# Mutating an antibody Fv against PqqD

The surface this antibody covers is largely helical and rich in acidic side chains, with a hydrophobic patch among the helices and an exposed stretch of strand alongside. It belongs to coenzyme PQQ synthesis protein D (PqqD) from Cecembia lonarensis. All structures and outcomes here are model predictions, and none has been tested experimentally.

Target sequence: MHKSIQKETMKVKAESVYRVQEERILFTELGDEGVIYDMGKNDYFSLNETYCSIFLKIRKGLGMAGIVQELVEEYAVDQATCEKEVRDVIQELMKRGFIHEVVA

Starting Fv: VH: QVQLVESGGGVAQPGRSLRLSCAASGFVFVFRRMHWVRQAPGKGLEWVAGIKNKGNEKYYTDSVKGRFTISRDNSRSTLYLDINSLRAEDTAVYYCARDYNLDFRSYFDLWGLGTLVTVSS VL: DIQVTQSPSSLSAFVGDRVTITCRASQGIGNNLNWYQQKPGRAPKLLISSASIRQRGVPSRFTASGSGTHFTLTISSLQPEDFATYYCQQVYNREIFAFGGGTKVDIK

Modelled complex:
């Protein structure tokens, strides 16, 4: 029985790259954590040690794959689980308007 | 299978020491702050200790300072609680808890089933 | 130290009743309060974060509100599976956390 050949989707997902909304927020490192000031809302948002690290990797221009690769190497963690967690963080940062996706 | 599994509980005499362990799986352990919460028989929840993602800062409730040490081994996805100079009032179920900490909000979104420590003379 | 006091310590109610549990903090804590449900023999489960944000999978009959020093958890129509003890937790100080004394809800 099979379904060994599934129809491959014609849509190829472009490698996602993200950019910081620099005109809306200011980011300051506070030790190993970070603080985002949202100038539009006049409000503060803090990032823990690891999420600060993800934010910094976004700011230096890494895409999803690059971020995951560095975290897997740095912490020796499972790649698939790391990808899921990184995606969740990126989705939250986009939802808050702190970063946005740029299509290559 | 996102889970936390505590171990190391048991019966001990006052003045002895005990190490509790909490094995984490199904999530990236180093992304989260972790905590120990205890519950004496028939009593409410008491936060005991917390630790930052990389173990660089540790926090304790006043009643356990100097006797308890929280630690973590991120390469093994394991949280520890070393309990020294055990007292009768340390008798409790000890829960391992995972903290949400993307922003300044803190809440414990995953808990283990707990491990029982009984201190009897 | 920030203390939190729950009331009542226990209550009994019929299935379908509206139940309200109160948590008071000894000082203003903004919205830095969480609610947990604990069934007998089980670990606690997070219901509400940040005073009012219902967690994924938590039924809509659970609602919570409050800020500052006075907080409530309401179950609009009590179900048999809601038999449990409920705890509030202040998280204003990122270094020290405190739980309320708990409210045991018995279903008649």
């Amino acid at each position: 029985m099979h379904k060994s050949i599934q129809k491959e989707t014609m849509k190829v997902k472009a490698e996602s790259v993200y950019r910081v909304q620099e005109e809306r927020i200011l980011f300051t490192e506070l030790g190993d954590e970070g603080v985002i000031y949202d100038m539009g809302k006049n409000d503060y948002f803090s990032l823990n040690e690891t999420y600060c690290s993800i934010f910094l990797k976004i700011r230096k221009g890494l895409g999803m794959a690059g971020i995951v690769q560095e975290l897997v190497e740095e912490y020796a963690v499972d790649q698939a689980t790391c990808e899921k967690e990184v995606r969740d963080v990126i989705q939250e940062l986009m939802k808050r308007g702190f970063i946005h996706e740029v299509v290559a | 299978q996102v889970q936390l599994v505590e171990s190391g509980g048991g019966v001990a005499q006052p003045g002895r020491s005990l190490r509790l362990s909490c094995a984490a799986s199904g999530f990236v352990f180093v992304f989260r702050r972790m905590h120990w919460v205890r519950q004496a028989p028939g009593k409410g929840l008491e936060w005991v200790a917390g630790i930052k993602n990389k173990g660089n800062e540790k926090y304790y409730t006043d009643s356990v300072k100097g006797r308890f040490t929280i630690s973590r081994d991120n390469s093994r996805s394991t949280l520890y609680l070393d309990i020294n100079s055990l007292r009768a009032e340390d008798t409790a179920v000890y829960y391992c808890a995972r903290d949400y900490n993307l922003d300044f909000r803190s809440y414990f979104d995953l808990w283990g089933l707990g491990t029982l420590v009984t201190v009897s003379s | 130290d920030i203390q939190v006091t729950q009331s009542p310590s226990s209550l009994s109610a019929f299935v379908g009743d509206r139940v309200t549990i109160t948590c008071r903090a000894s000082q203003g804590i903004g919205n830095n309060l969480n609610w947990y449900q604990q069934k007998p023999g089980r670990a606690p489960k997070l219901l509400i974060s940040s005073a009012s944000i219902r967690q994924r999978g938590v039924p809509s009959r659970f609602t919570a509100s409050g800020s500052g020093t006075h907080f409530t958890l309401t179950i609009s129509s009590l179900q048999p599976e809601d038999f449990a003890t409920y705890y509030c937790q202040q998280v204003y100080n990122r270094e020290i956390f405190a739980f309320g004394g708990g409210t045991k809800v018995d279903i008649k």

Numbering is sequential along each chain, with no antibody scheme applied. At the start, heavy-chain CDR-H1 lies against the helices, CDR-H2 faces mostly acidic and polar groups, and CDR-H3 reaches the strand around target Phe45. Each round is compared with the parent, the best design up to that point.

## Round 1: heavy-chain p.Asn53Leu

With p.Asn53Leu, predicted binding is sharply reduced, and the parent stays. Heavy-chain Asn53, in CDR-H2, rests against target Glu49 and hydrogen-bonds to target Thr50. Leucine is similar in size but has no polar group to offer, which may be the problem. The mutant cannot be placed reliably, so its contacts are unknown.

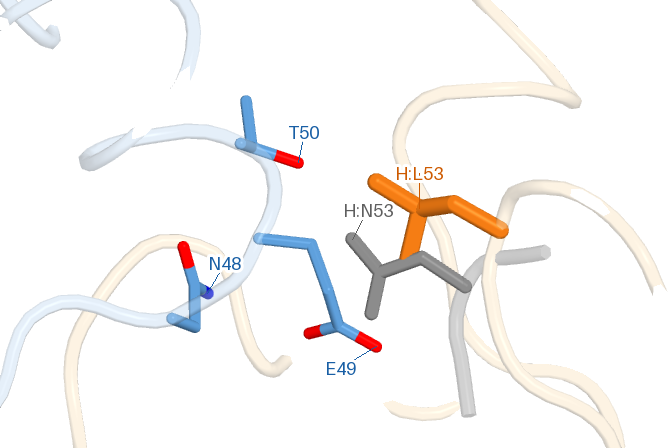
Heavy-chain p.Asn53Leu beside target Asn48, Glu49 and Thr50, with the old side chain gray, the new one orange and target residues blue. Each close-up shows one of several predicted models, with close polar atoms joined by dashes; the text goes by what most predictions agree on, which may be fewer bonds.

## Round 2: heavy-chain p.Arg33Lys/p.Lys54Arg

The pair p.Arg33Lys/p.Lys54Arg leaves predicted binding essentially unchanged and is not kept. In CDR-H1, heavy-chain Lys33 preserves the arginine's salt bridge to target Glu33. Heavy-chain Arg54 still lies against target Tyr75 but loses the lysine's hydrogen bond to it, and its salt bridge moves from target Glu74 to Glu49. Both positive charges still find acidic partners.

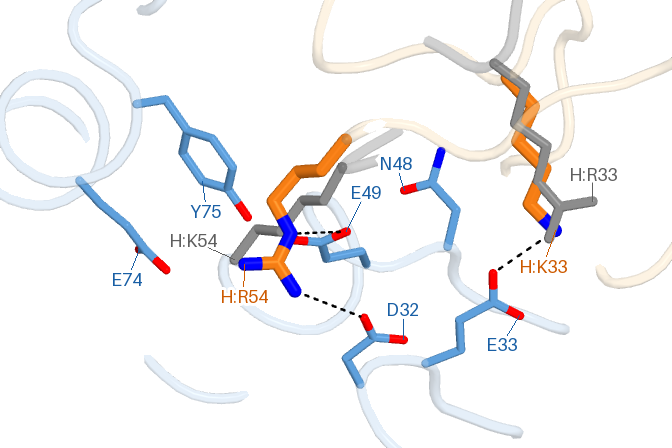
Heavy-chain p.Arg33Lys/p.Lys54Arg with target Glu33, Glu49, Glu74 and Tyr75.

## Round 3: heavy-chain p.Val28Asn

Predicted binding is reduced by p.Val28Asn, so valine stays. Heavy-chain Val28 nestles against target Val77, Thr81, Cys82 and Glu85, and makes a backbone hydrogen bond to that glutamate. Asparagine only grazes target Thr81 and Glu85. A polar amide seems a poor substitute for branched hydrocarbon in this patch.

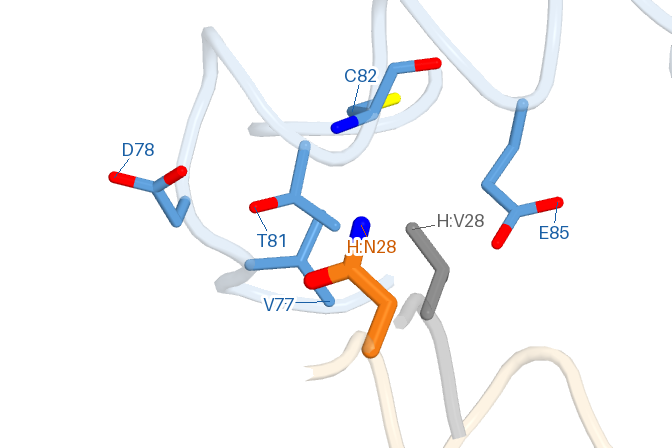
Heavy-chain p.Val28Asn with target Val77, Thr81, Cys82 and Glu85.

## Round 4: heavy-chain p.Asn53Arg

The mutation p.Asn53Arg is dropped because predicted binding is reduced. A positive charge looks attractive beside target Glu49, yet the model finds no dependable arrangement for the complex. Arginine is probably too long to reproduce the asparagine's close hydrogen bond to target Thr50.

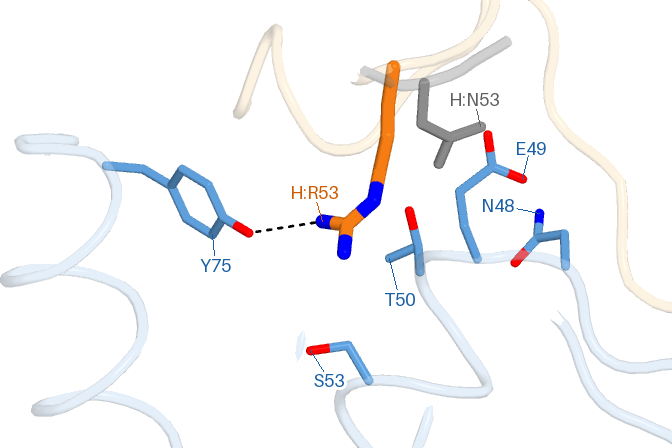
Heavy-chain p.Asn53Arg with target Glu49, Thr50 and Tyr75.

## Round 5: heavy-chain p.Asp103Ile

After p.Asp103Ile, predicted binding is about unchanged, and the parent is retained. Heavy-chain Asp103, in CDR-H3, touches only target Phe45. Isoleucine extends that contact to target Leu47, Arg96 and Phe98, and its backbone hydrogen-bonds to the backbone of target Ser46. The contacts do not explain why this richer packing brings no benefit.

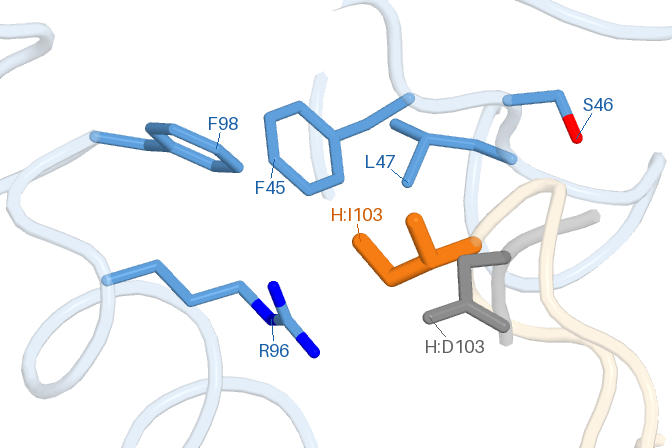
Heavy-chain p.Asp103Ile with target Phe45, Ser46, Leu47, Arg96 and Phe98.

## Round 6: heavy-chain p.Phe31Tyr/p.Arg33Lys

Combining these as p.Phe31Tyr/p.Arg33Lys greatly reduces predicted binding, and neither is kept. In the parent, heavy-chain Phe31 sits among target Thr50, Leu71, Glu85 and Val86, while heavy-chain Arg33 pairs with target Glu33. The mutant has no trustworthy binding geometry. A hydroxyl could be costly in that largely nonpolar site, although this round alone cannot separate the two mutations.

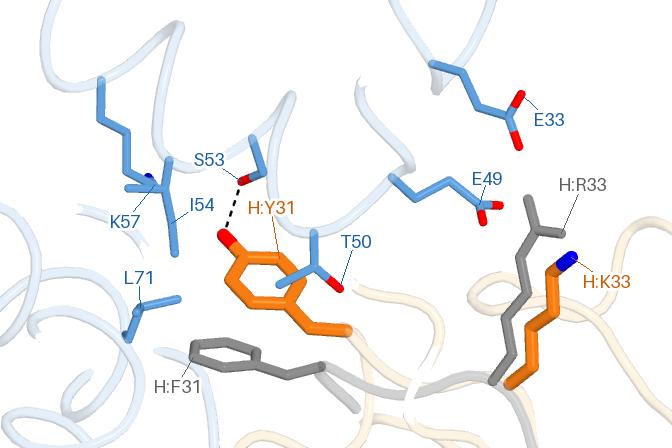
Heavy-chain p.Phe31Tyr/p.Arg33Lys with target Glu33, Glu49, Thr50 and Leu71.

## Round 7: heavy-chain p.Arg33Lys

On its own, p.Arg33Lys reduces predicted binding, and the parent stands. The salt bridge to target Glu33 survives, but heavy-chain Phe31 shifts away from target Val86 and heavy-chain Asn101 loses its backbone hydrogen bond to target Asn48. Arginine's broader head may hold the loops in better register. By comparison, heavy-chain Arg54 seems to have compensated in round 2, and heavy-chain Tyr31 to have deepened the loss in round 6.

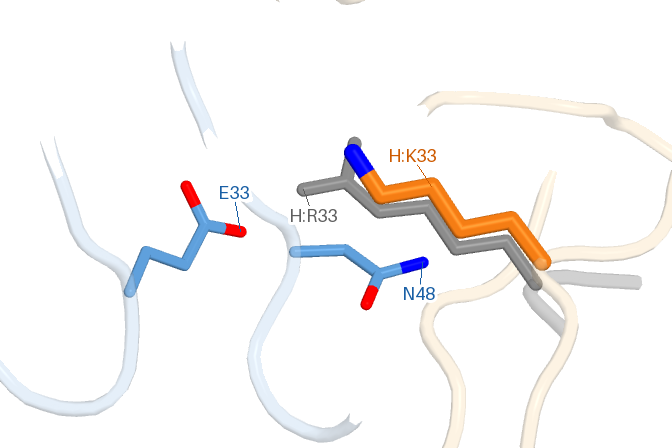
Heavy-chain p.Arg33Lys with target Glu33 and Asn48.

## Round 8: heavy-chain p.Lys52Asn

Predicted binding is reduced with p.Lys52Asn, which is discarded. Heavy-chain Lys52 forms salt bridges to both target Asp32 and Glu33, whereas the shorter, neutral asparagine merely brushes target Glu49. Heavy-chain Lys54 picks up target Asp32 but loses its packing against target Tyr75. The acidic pair appears to need a long, positive side chain at heavy-chain position 52.

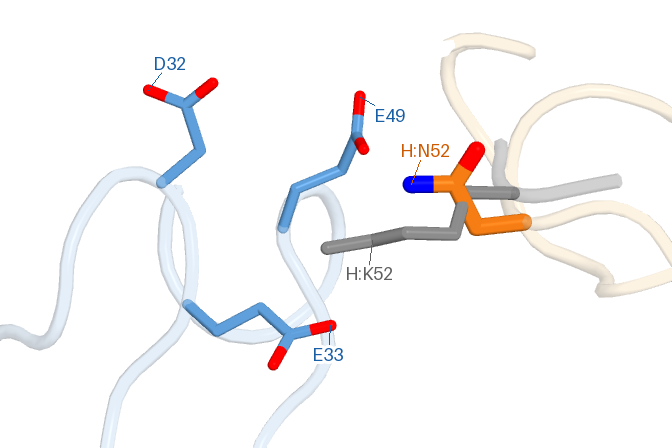
Heavy-chain p.Lys52Asn with target Asp32, Glu33 and Glu49.

## Round 9: heavy-chain p.Asn101Met/p.Arg105Ile

With p.Asn101Met/p.Arg105Ile, predicted binding is improved, and this design becomes the parent. Heavy-chain Met101 keeps the asparagine's packing and backbone hydrogen bond with target Asn48. Neither arginine nor isoleucine at heavy-chain position 105 makes lasting contact with the target. The more hydrophobic residues might settle CDR-H3, but the contacts offer no explanation, and neither mutation can be credited alone.

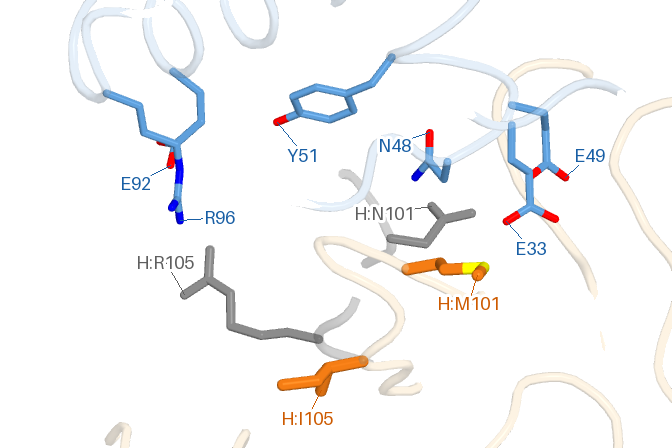
Heavy-chain p.Asn101Met/p.Arg105Ile with target Asn48, Glu49, Tyr51 and Glu92.

## Round 10: heavy-chain p.Glu57Gln

Predicted binding is effectively unchanged by p.Glu57Gln, so it is not carried forward. This CDR-H2 position has no persistent target contact with either side chain. Removing a negative charge might help against an acidic surface, but this one is probably too distant to matter.

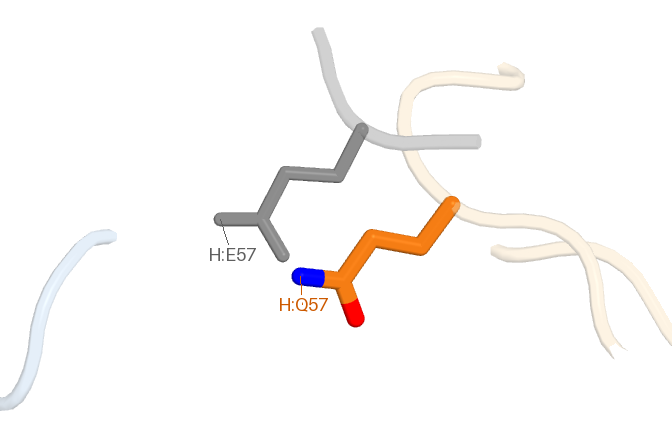
Heavy-chain p.Glu57Gln, with no target residue near enough to be drawn.

## Round 11: heavy-chain p.Asn53Tyr

For p.Asn53Tyr, predicted binding is strongly reduced, and the parent is kept. Heavy-chain Asn53 lies against target Glu49 in this parent, while the tyrosine mutant gives no convincing complex. Together with leucine and arginine, this suggests a site that needs a side chain both small and polar.

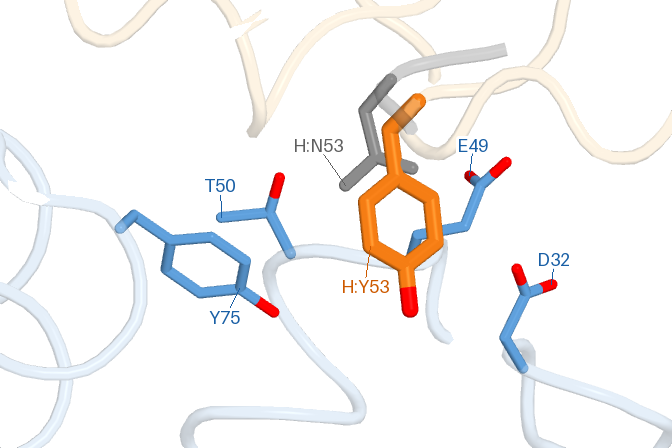
Heavy-chain p.Asn53Tyr with target Asp32, Glu49, Thr50 and Tyr75.

## Round 12: heavy-chain p.Val30Asn

The substitution p.Val30Asn reduces predicted binding and is set aside. Heavy-chain Val30 leans on target Tyr75. Asparagine keeps that contact, reaches target Val77 and hydrogen-bonds to the backbone of target Tyr75. The added contacts do not account for the loss, though stripping water from an amide may cost more than the new bond returns.

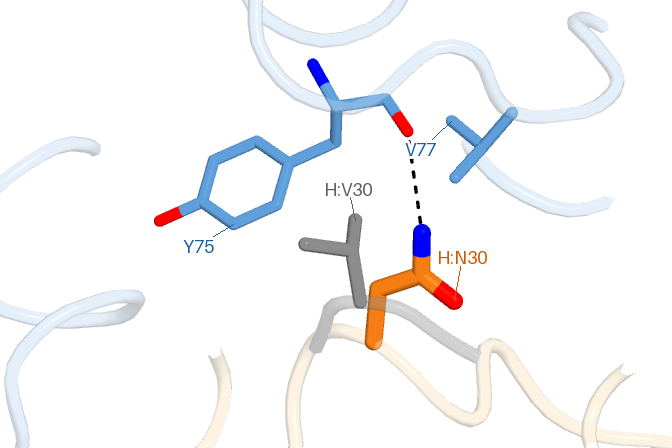
Heavy-chain p.Val30Asn with target Tyr75 and Val77.

## Round 13: heavy-chain p.Asn53Pro/light-chain p.Arg94Gly

Predicted binding is much reduced when heavy-chain p.Asn53Pro accompanies light-chain p.Arg94Gly, and both are dropped. Proline restricts the backbone where the asparagine meets target Glu49, and glycine removes the CDR-L3 side chain that forms a salt bridge to target Glu33. The modelled complex is too uncertain to read, and either mutation could be responsible.

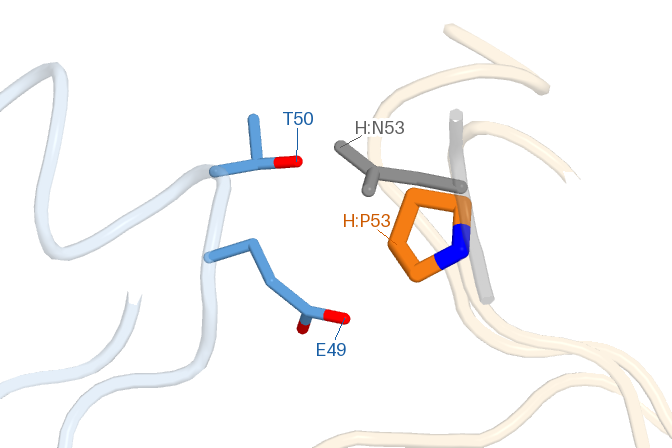
Heavy-chain p.Asn53Pro with target Glu49 and Thr50.

## Round 14: heavy-chain p.Arg32Tyr

Introducing p.Arg32Tyr improves predicted binding and gives the new parent. Heavy-chain Arg32, in CDR-H1, makes only glancing contact with target Glu85 despite its complementary charge. Tyrosine both lies against that glutamate and hydrogen-bonds to it. A rigid ring probably presents its polar group more consistently than the flexible arginine does.

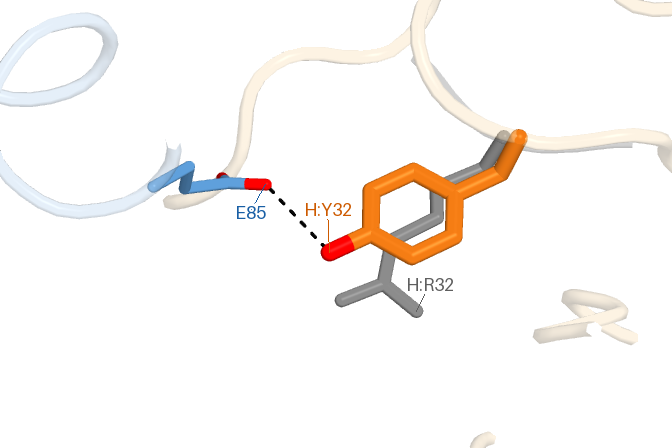
Heavy-chain p.Arg32Tyr with target Glu85.

## Round 15: heavy-chain p.Leu102Lys

Predicted binding is improved by p.Leu102Lys, which is carried forward. Heavy-chain Leu102 packs against target Tyr51 and Glu92, while lysine only skims that glutamate. Around it, heavy-chain Met101 gains a backbone hydrogen bond to target Tyr51, and heavy-chain Asp103 gains one to target Glu92 while losing a salt bridge to target Arg96. Heavy-chain Phe31 also reaches target Tyr75. The benefit plausibly comes from this repositioning more than from the lysine's own contact.

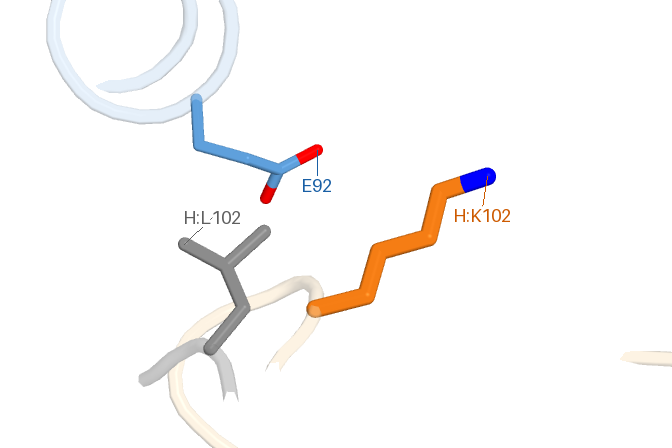
Heavy-chain p.Leu102Lys with target Glu92, the old binder laid onto the new pose.

## Round 16: heavy-chain p.Asp103Trp

With p.Asp103Trp, predicted binding is greatly reduced, so the parent stays. Heavy-chain Asp103 now has a salt bridge to target Lys95 and a backbone hydrogen bond to target Glu92, despite the nearby like charge. Tryptophan trades these for packing against target Leu47, Tyr51, Glu92, Leu93, Arg96 and Phe98, much of the surface that heavy-chain Phe104 occupies in the parent. Heavy-chain Phe31 also loses target Tyr75 and Cys82. The bulky ring may shift the whole fit, and as with isoleucine, extra packing from this position brings no gain.

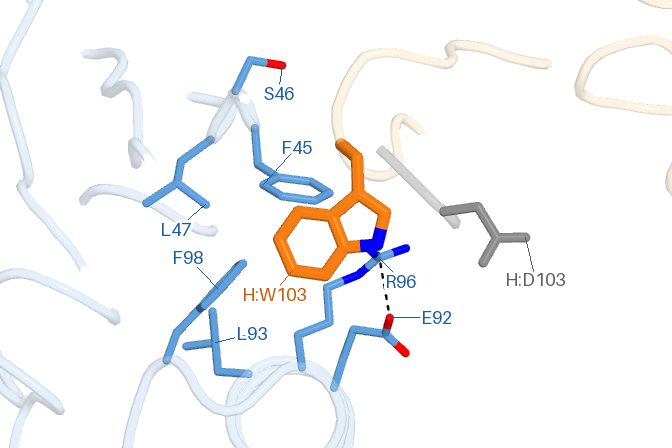
Heavy-chain p.Asp103Trp with target Leu47, Glu92, Leu93, Arg96 and Phe98, the old binder laid onto the new pose.

## The resulting design

The best design is that of round 15, carrying heavy-chain p.Arg32Tyr/p.Asn101Met/p.Leu102Lys/p.Arg105Ile. Its predicted binding is greatly improved over the start, and its interface is modelled with confidence.

Final Fv: VH: QVQLVESGGGVAQPGRSLRLSCAASGFVFVFYRMHWVRQAPGKGLEWVAGIKNKGNEKYYTDSVKGRFTISRDNSRSTLYLDINSLRAEDTAVYYCARDYMKDFISYFDLWGLGTLVTVSS VL: DIQVTQSPSSLSAFVGDRVTITCRASQGIGNNLNWYQQKPGRAPKLLISSASIRQRGVPSRFTASGSGTHFTLTISSLQPEDFATYYCQQVYNREIFAFGGGTKVDIK

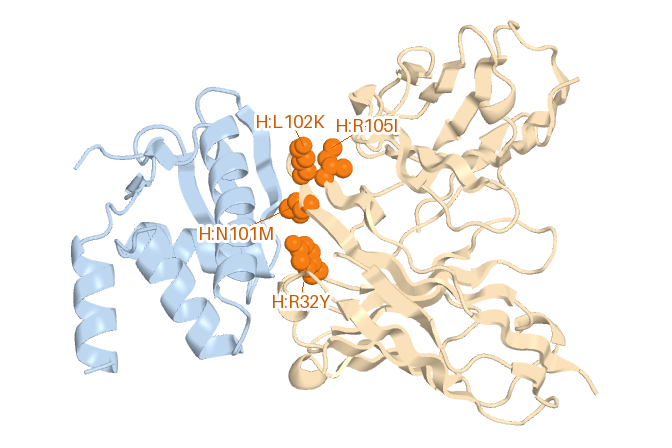
The whole final complex, with the target pale blue, the binder pale orange and side chains that differ from the start as orange spheres.

## What this target wants from a binder

On the helical patch, the predictions favor nonpolar side chains: heavy-chain Val28 against target Val77 and Cys82, heavy-chain Val30 on target Tyr75, and heavy-chain Phe31 against target Leu71 and Val86. Beside them, heavy-chain Tyr32 suits target Glu85 better than arginine does.

The acidic region favors long, positive side chains. Heavy-chain Arg33 and Lys52 engage target Asp32, Glu33 and Glu49 between them, and heavy-chain Lys54 pairs with target Glu74. In their midst, heavy-chain position 53 does best as the small, polar asparagine.

In CDR-H3, the favored arrangement has heavy-chain Met101 against target Asn48 and Tyr51, heavy-chain Asp103 paired with target Lys95, and heavy-chain Phe104 on target Phe45, Leu47, Leu93 and Phe98. Heavy-chain Lys102 appears to help indirectly, and heavy-chain Ile105 was only tried alongside Met101.

Within the heavy chain, the predictions argue against asparagine at 28, 30 or 52, lysine alone at 33, bulky or nonpolar residues at 53, tryptophan at 103 and probably tyrosine at 31. On this surface, additional contacts do not by themselves mean better predicted binding.